Interviewer: The target is an aldehyde dehydrogenase domain-containing protein from Subtercola boreus.

Target sequence: MWRQTSASHLKATFRRIASLLLTNLHGDTAAAEFESFAHTSTELGESSTAVILGQLVISTPRPVGTALIVSAPSCDPRTVVENVAAALAARNCVELALFEQPEPALAAMIEALRQALPTGVFRVLSEQTGWGGRGPETAIVILTPDHSFLNDQPWVRSDATSNRRALISFYSRFENVPVLL

Starting minibinder: SRRFRSAFKKMVGALSEADKKKLKSLLIKKFRRRGQEELAEELEASSGSDEELVSFFIVLFVNN

Modelled complex:
Amino acid sequence: MWRQTSASHLKATFRRIASLLLTNLHGDTAAAEFESFAHTSTELGESSTAVILGQLVISTPRPVGTALIVSAPSCDPRTVVENVAAALAARNCVELALFEQPEPALAAMIEALRQALPTGVFRVLSEQTGWGGRGPETAIVILTPDHSFLNDQPWVRSDATSNRRALISFYSRFENVPVLL
Amino acid sequence: SRRFRSAFKKMVGALSEADKKKLKSLLIKKFRRRGQEELAEELEASSGSDEELVSFFIVLFVNN
């Protein structure tokens, strides 16, 4: 299951996606993004210790479940690629909702993801598919030209792509287990 | 639908006026493609306020 994929398998899958994208005329930008997320992924899924409200905890990142990503009009395809990659790197399933025909760069990513990912991990929603009826394991993500929101939690994007680890965390929930000393 | 309404309210509030007009146009086209001409005409005649855009978005994508 994608939700339980190992860090090494996730990296290999992202590198395969990047490789597929490089065979596409419009795939170079998306290929670079997936390769960069493959490099970022060394810390993905690992537990760490933290102090929360004075309590020592072991904190483990987990997927939210499914990220329903809704791309507003005029959203940069690069922003969509980054968010889809980060959601997948956090081991979510992704549903992508678009208002318009995807631009060639985004279409290239969609094609590569369909080929490289297991069935049920990634899909593009048609306008005939209702978006309602999603349960609490579906995070609603809104992408605008300047902002991202997850279940009303805002994220202010930098124009630089330096915050990949933070973006993966944006698509994660954290399980915190107290440690008694 | 409360989760969707809250999310789309944030979306619309973050859009430029040009992008709100584009969203309105795209929603009208999608209503017409679905054969919902009365809703398309209602939206076309509307002022396109943030609240109206959110409500039509919910009708189109969440409640259908």

Designer: All structures and outcomes here are computed predictions, not laboratory measurements.

Interviewer: What does K10Y do in the binder's helix 1?

Designer: It is predicted to impair binding. Tyrosine lies against the target's F149 and D152, as lysine does, while binder F4 gains target R134 and binder L15 loses target T144. Removing a positive charge beside the acidic D152 may be the cost, although no salt bridge is modelled there. The starting design remains the incumbent.

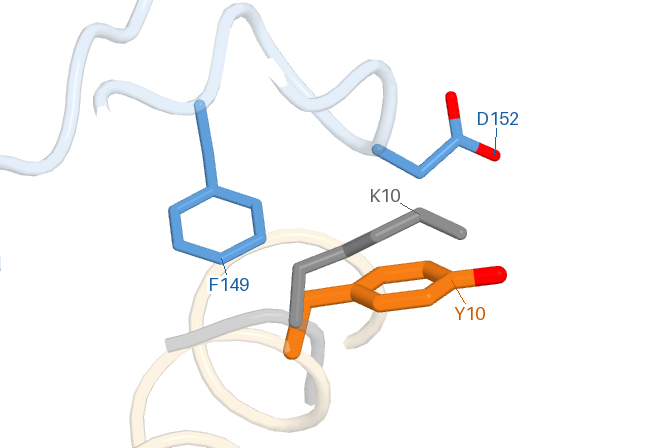
K10Y beside target F149 and D152, with the old side chain gray, the new one orange and target residues blue. Only one of the repeated predictions is pictured each time, with dashes for its possible hydrogen bonds; only those that persist from model to model count as bonds in the text.

Interviewer: And A14S, a turn further along that helix?

Designer: That design is a poorer predicted binder, so A14 stays. Alanine rests on target F149, and serine reaches H147 as well. Its hydroxyl finds no hydrogen bond across the interface, however, so it may be an unsatisfied polar group against an aromatic surface.

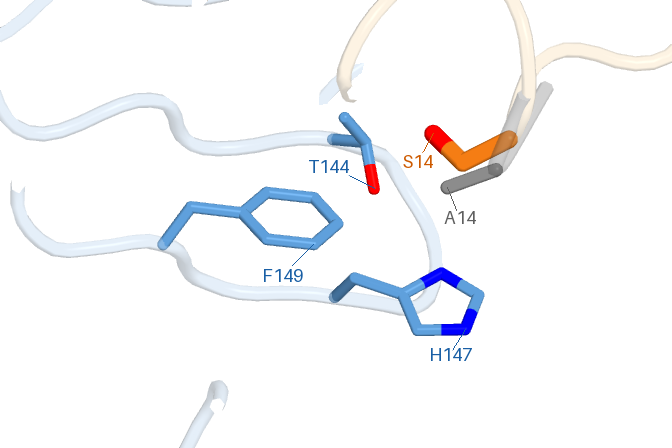
A14S with target T144, H147 and F149.

Interviewer: How about L15W, in the loop after helix 1?

Designer: It brings a large predicted loss and is dropped. Leucine sits against target T144. With tryptophan the binder cannot be placed reliably, so there are no new contacts to read. The bulky indole may simply need more room than this spot offers.

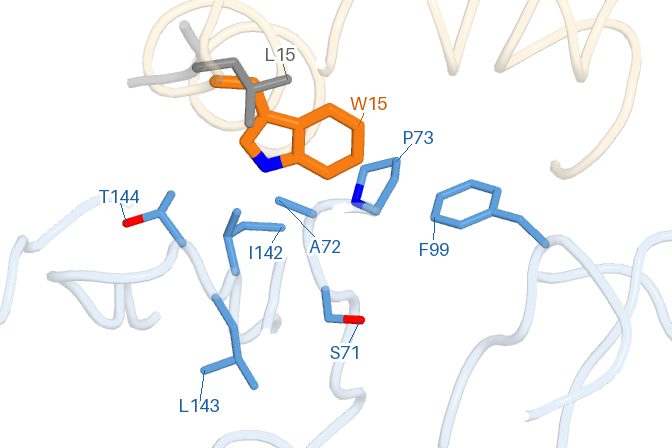
L15W among target A72, P73, F99, I142 and T144.

Interviewer: What happens with R3K+L23I, in helices 1 and 2?

Designer: Predicted binding is essentially unchanged, and the incumbent stands. Binder R3 hydrogen-bonds to the target's N151 and to the backbone of G135 and T138, and leans on I140. Lysine bonds only to the backbone, at P136 and T138. Binder L23 touches target P73 and F99, whereas isoleucine keeps just P73. Contacts of binder F4, A7 and F8 also shift. These conservative changes are tolerated together, but their separate effects are unknown.

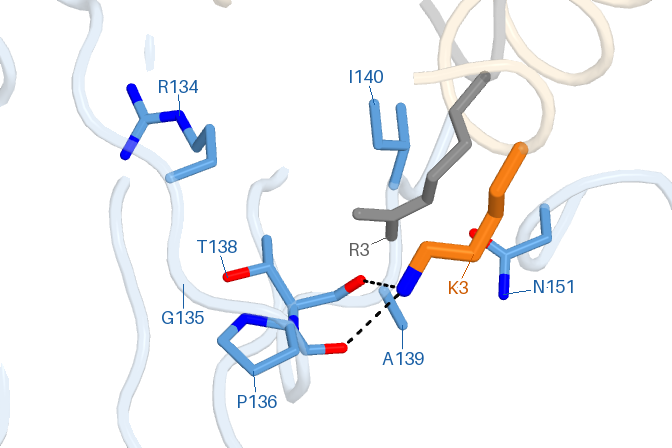
R3K near target G135, P136, T138, I140 and N151.

Interviewer: What about reversing a charge in helix 2 with K22E?

Designer: The design is a much poorer predicted binder and is set aside. Binder K22 lies against target P73 and forms a salt bridge with E100. Glutamate yields no dependable model of the complex, plausibly because it turns that attraction into repulsion.

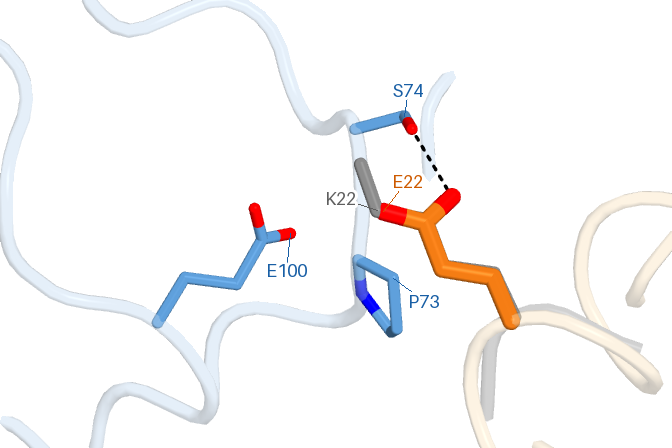
K22E beside target P73, S74 and E100.

Interviewer: And the same substitution in helix 1, K10E?

Designer: That is a predicted loss, so K10 stays. Glutamate keeps the contact with target F149 but loses D152, and binder A7 loses target I142. Since tyrosine also falls short here, lysine's combination of a hydrocarbon stem for F149 and a positive tip near D152 seems to matter.

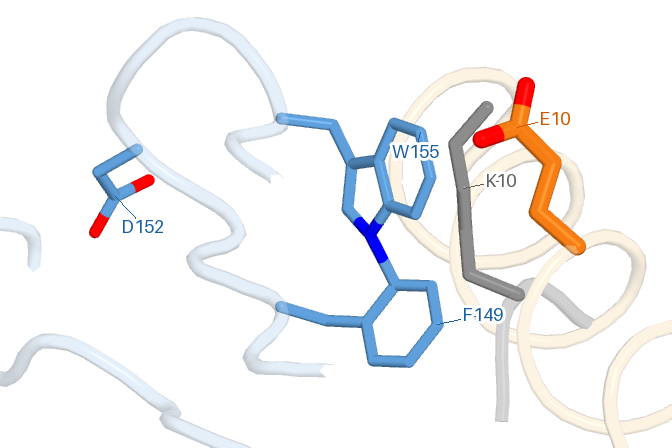
K10E with target F149, D152 and W155.

Interviewer: How does K22Q fare?

Designer: It is predicted to impair binding, though less than K22E, and is not kept. Glutamine still touches target P73 but cannot form the salt bridge with E100. Elsewhere, binder K30 gains a hydrogen bond to the backbone of target F99, and binder R33 loses its nonpolar contact with target E127. The order of positive, then neutral, then negative suggests that charge counts at position 22.

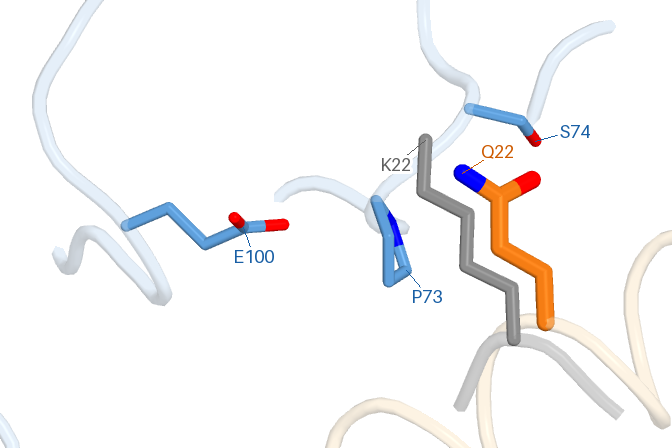
K22Q next to target P73, S74 and E100.

Interviewer: What does R3M do at the start of helix 1?

Designer: It causes a large predicted loss, and R3 stays. The complex can no longer be modelled with confidence. Methionine is long, but its side chain cannot donate the hydrogen bonds that arginine offers the target's G135, T138 and N151. Lysine, tolerated alongside L23I, still bonds to that stretch of backbone, so a positively charged donor is probably what is needed.

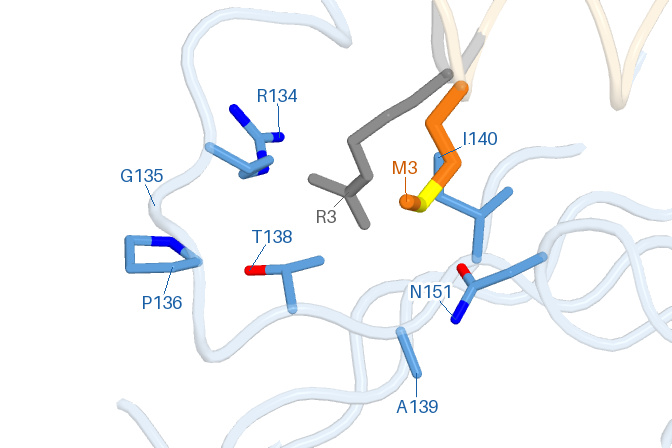
R3M near target G135, T138, I140 and N151.

Interviewer: And R34V, late in helix 2?

Designer: Predicted binding hardly moves, so the incumbent is retained. Arginine hydrogen-bonds to the backbone of target E127, while valine only grazes that residue. This bond appears dispensable, perhaps because water competes well for it at the edge of the interface.

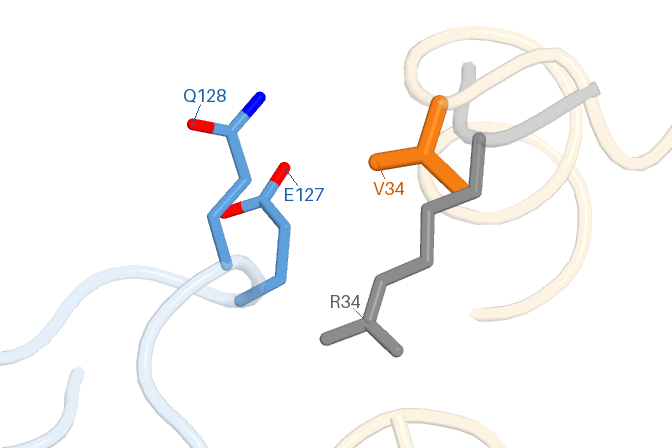
R34V beside target E127 and Q128.

Interviewer: What about L26S, in the middle of that helix?

Designer: There is no real predicted gain or loss, and L26 stays. Leucine covers target P73, F99 and E100. Serine keeps only F99 but adds a hydrogen bond to its backbone, which may compensate. Binder K22 also loses its salt bridge with target E100, so that bridge alone may not explain why position 22 favors lysine.

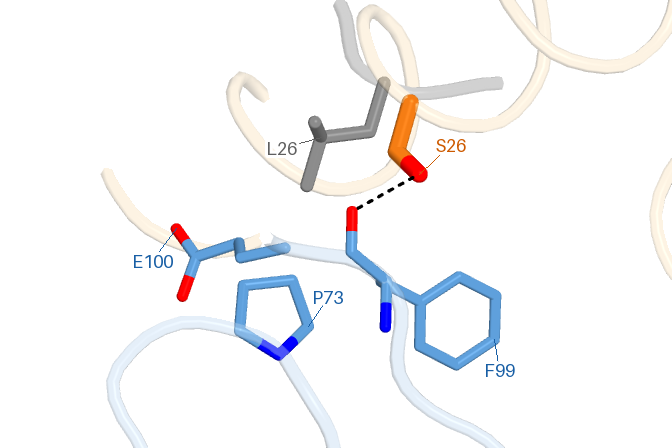
L26S with target P73, F99 and E100.

Interviewer: How does F8H+V62I do, in helices 1 and 4?

Designer: The pair is predicted to impair binding severely and is discarded. Binder F8 nestles against target W131 and I142, while binder V62 just brushes target G132. After the mutations, no trustworthy bound arrangement emerges. A polar histidine in a hydrophobic patch is a plausible cause, but V62I cannot be ruled out.

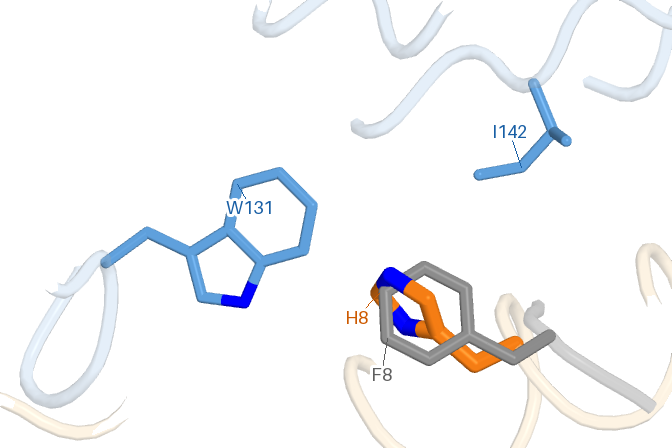
F8H against target W131 and I142.

Interviewer: And F8Y by itself?

Designer: It is predicted to improve binding and becomes the incumbent. Tyrosine keeps target I142, reaches V70, and trades ring contact with W131 for a hydrogen bond to its backbone. Binder F4 gains target G132 and R134 but loses L68, and binder R3 adds a bond to the backbone of target R134. Binder A7 and R33 give up some contact. Keeping a six-membered aromatic ring while adding a hydroxyl may suit this mix of hydrophobic side chains and accessible backbone.

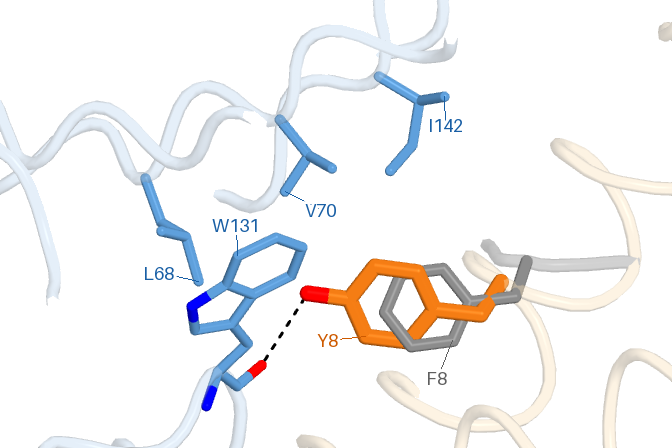
F8Y among target L68, V70, W131 and I142.

Interviewer: With Y8 in place, what does F57M do in helix 4?

Designer: It gives a predicted gain and is carried forward. Phenylalanine touches target F99 and W131, and methionine only F99. Meanwhile binder F4 regains target L68, A7 moves from target I140 back to I142, and M11 reaches target V70. Binder Y8 loses V70 and its hydrogen bond to target W131, so that bond is evidently not essential. Flexible methionine may let helix 1 settle more comfortably against the target's strands.

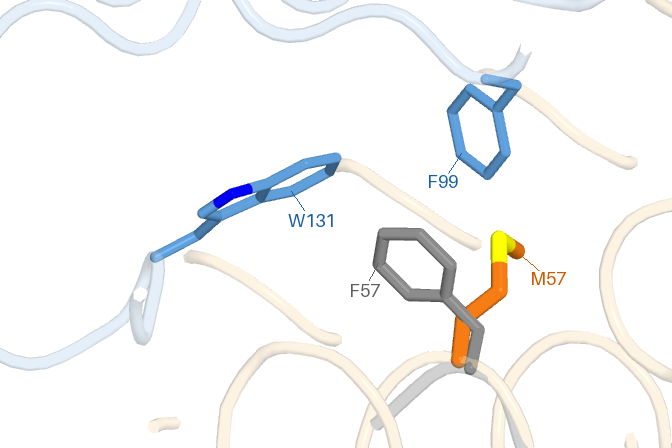
F57M beside target F99 and W131.

Interviewer: What about K22R+F61A, in helices 2 and 4?

Designer: This design is a poorer predicted binder than the incumbent, so neither mutation is kept. Arginine preserves the contact with target P73 and the salt bridge with E100, but lacks the hydrogen bond to S74 that K22 now makes. Binder F61 lies against target F99 and W131 and bonds backbone to backbone with W131. Alanine merely skims target G130, W131 and G132, and binder V62 loses G132. I suspect the missing ring, although the pair does not isolate it.

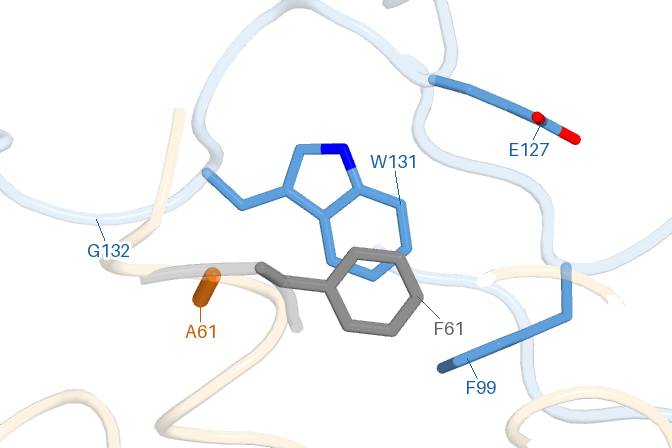
F61A near target F99, E127, W131 and G132.

Interviewer: How does A14L compare with the incumbent?

Designer: It is a predicted loss, and alanine stays. Binder A14 now fits against target T144, H147 and F149, and leucine loses T144. Binder K10 gains a salt bridge with target D152, but binder S6 loses its hydrogen bond to D152, and binder M11 loses target V70. The extra bulk may nudge helix 1 out of place. Taken with A14S, this suggests a site for something both small and nonpolar.

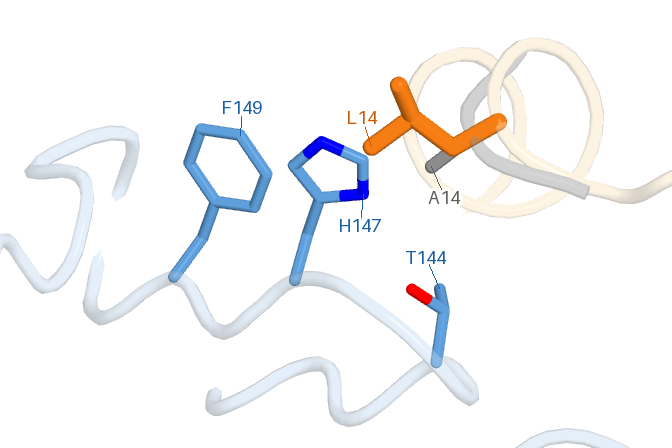
A14L with target T144, H147 and F149.

Interviewer: And K30P, within helix 2?

Designer: Predicted binding stays about level, leaving the incumbent in place. Lysine touches target F99 and forms a salt bridge with E127, whereas proline simply rests against E127. Binder F61 gains target E127, and binder V62 loses target G132. The salt bridge looks expendable. Proline usually strains a helix, and the contacts do not explain why it is tolerated.

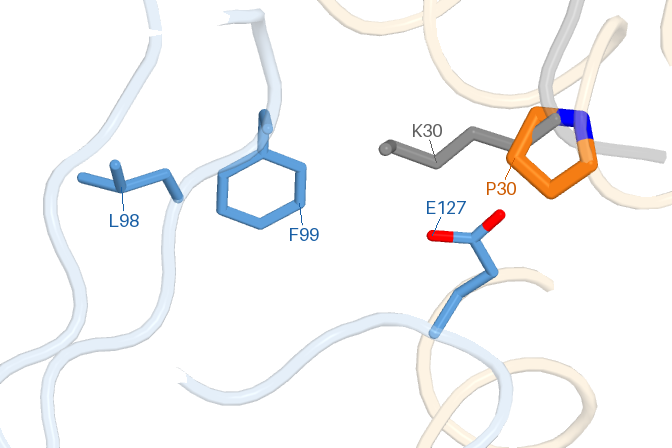
K30P near target L98, F99 and E127.

Interviewer: What does K30M+S49T do?

Designer: It makes a better predicted binder, which becomes the incumbent. Methionine gives up target F99 and the salt bridge, and instead lies against E127 and W131. Binder position 49, in a loop, has no lasting target contact as either serine or threonine. New hydrophobic contact with W131 is an attractive explanation, but S49T could act through the binder's fold, so the credit belongs to the pair.

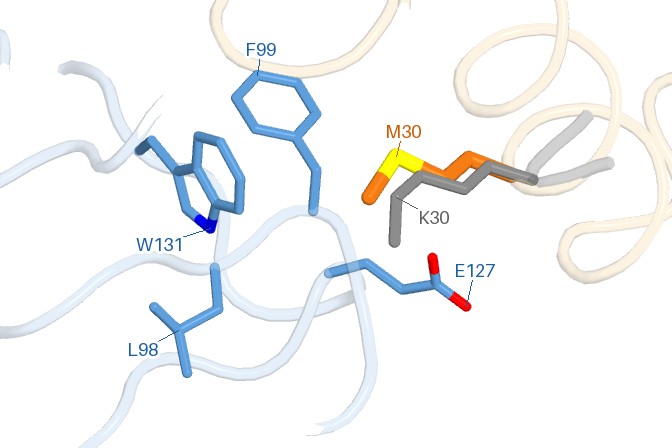
K30M among target L98, F99, E127 and W131.

Interviewer: And S6K+M11L, both in helix 1?

Designer: Together they produce a large predicted loss and are dropped. Position 6 swaps a hydrogen bond to target D152 for a salt bridge with it. Binder M11 reaches target V70, A72, F99 and I142, and leucine keeps all but V70. The shorter, branched side chain may fit that hollow less well, or lysine may crowd D152. These modest contact changes do not account for the size of the loss.

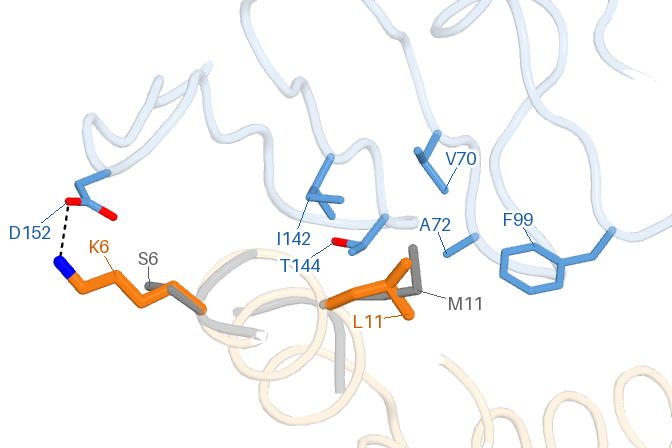
M11L and S6K with target V70, A72, F99, I142 and D152.

Interviewer: Which design comes out on top?

Designer: The one carrying F8Y+K30M+S49T+F57M, a far better predicted binder than the start, with a confidently modelled interface.

Final sequence: SRRFRSAYKKMVGALSEADKKKLKSLLIKMFRRRGQEELAEELEASSGTDEELVSFMIVLFVNN

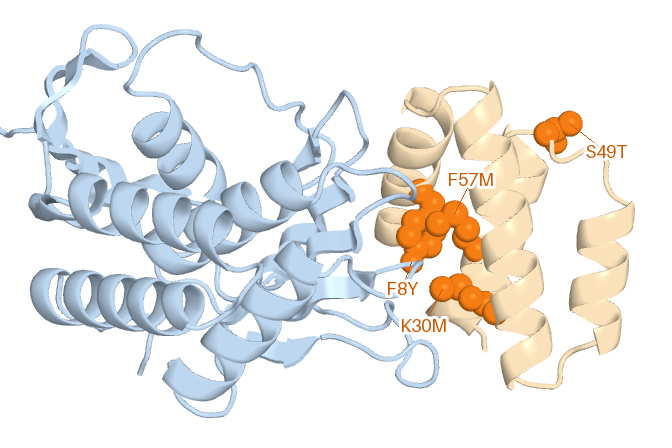
The final complex, with the target pale blue, the binder pale orange and side chains that differ from the start as orange spheres.

Interviewer: So what does this target want from a binder?

Designer: The predictions favor hydrophobic coverage of the target's L68, V70, F99, W131, I140 and I142. Binder F4, A7 and M11 supply it from helix 1, L23 and L27 from helix 2, and M57 and F61 from helix 4. Methionine is preferred to phenylalanine at binder position 57 and suits position 30, at least alongside T49. Tyrosine is favored at position 8, although it keeps no steady target contact in the final model.

Around that core, they favor a positively charged donor at binder position 3 for the target backbone near T138, lysine at 10 beside target F149 and D152, and lysine at 22 beside target E100. Binder position 14 does best small and nonpolar, while 26 and 34 are more forgiving.

They disfavor acidic or neutral replacements for those lysines, methionine at 3, serine or leucine at 14, and tryptophan at 15. F8H, F61A and M11L also call for caution, though each appears only with another mutation. A new salt bridge or extra bulk does not by itself bring a predicted gain, and the favored side chains seem to be those that fit without unsettling their neighbors.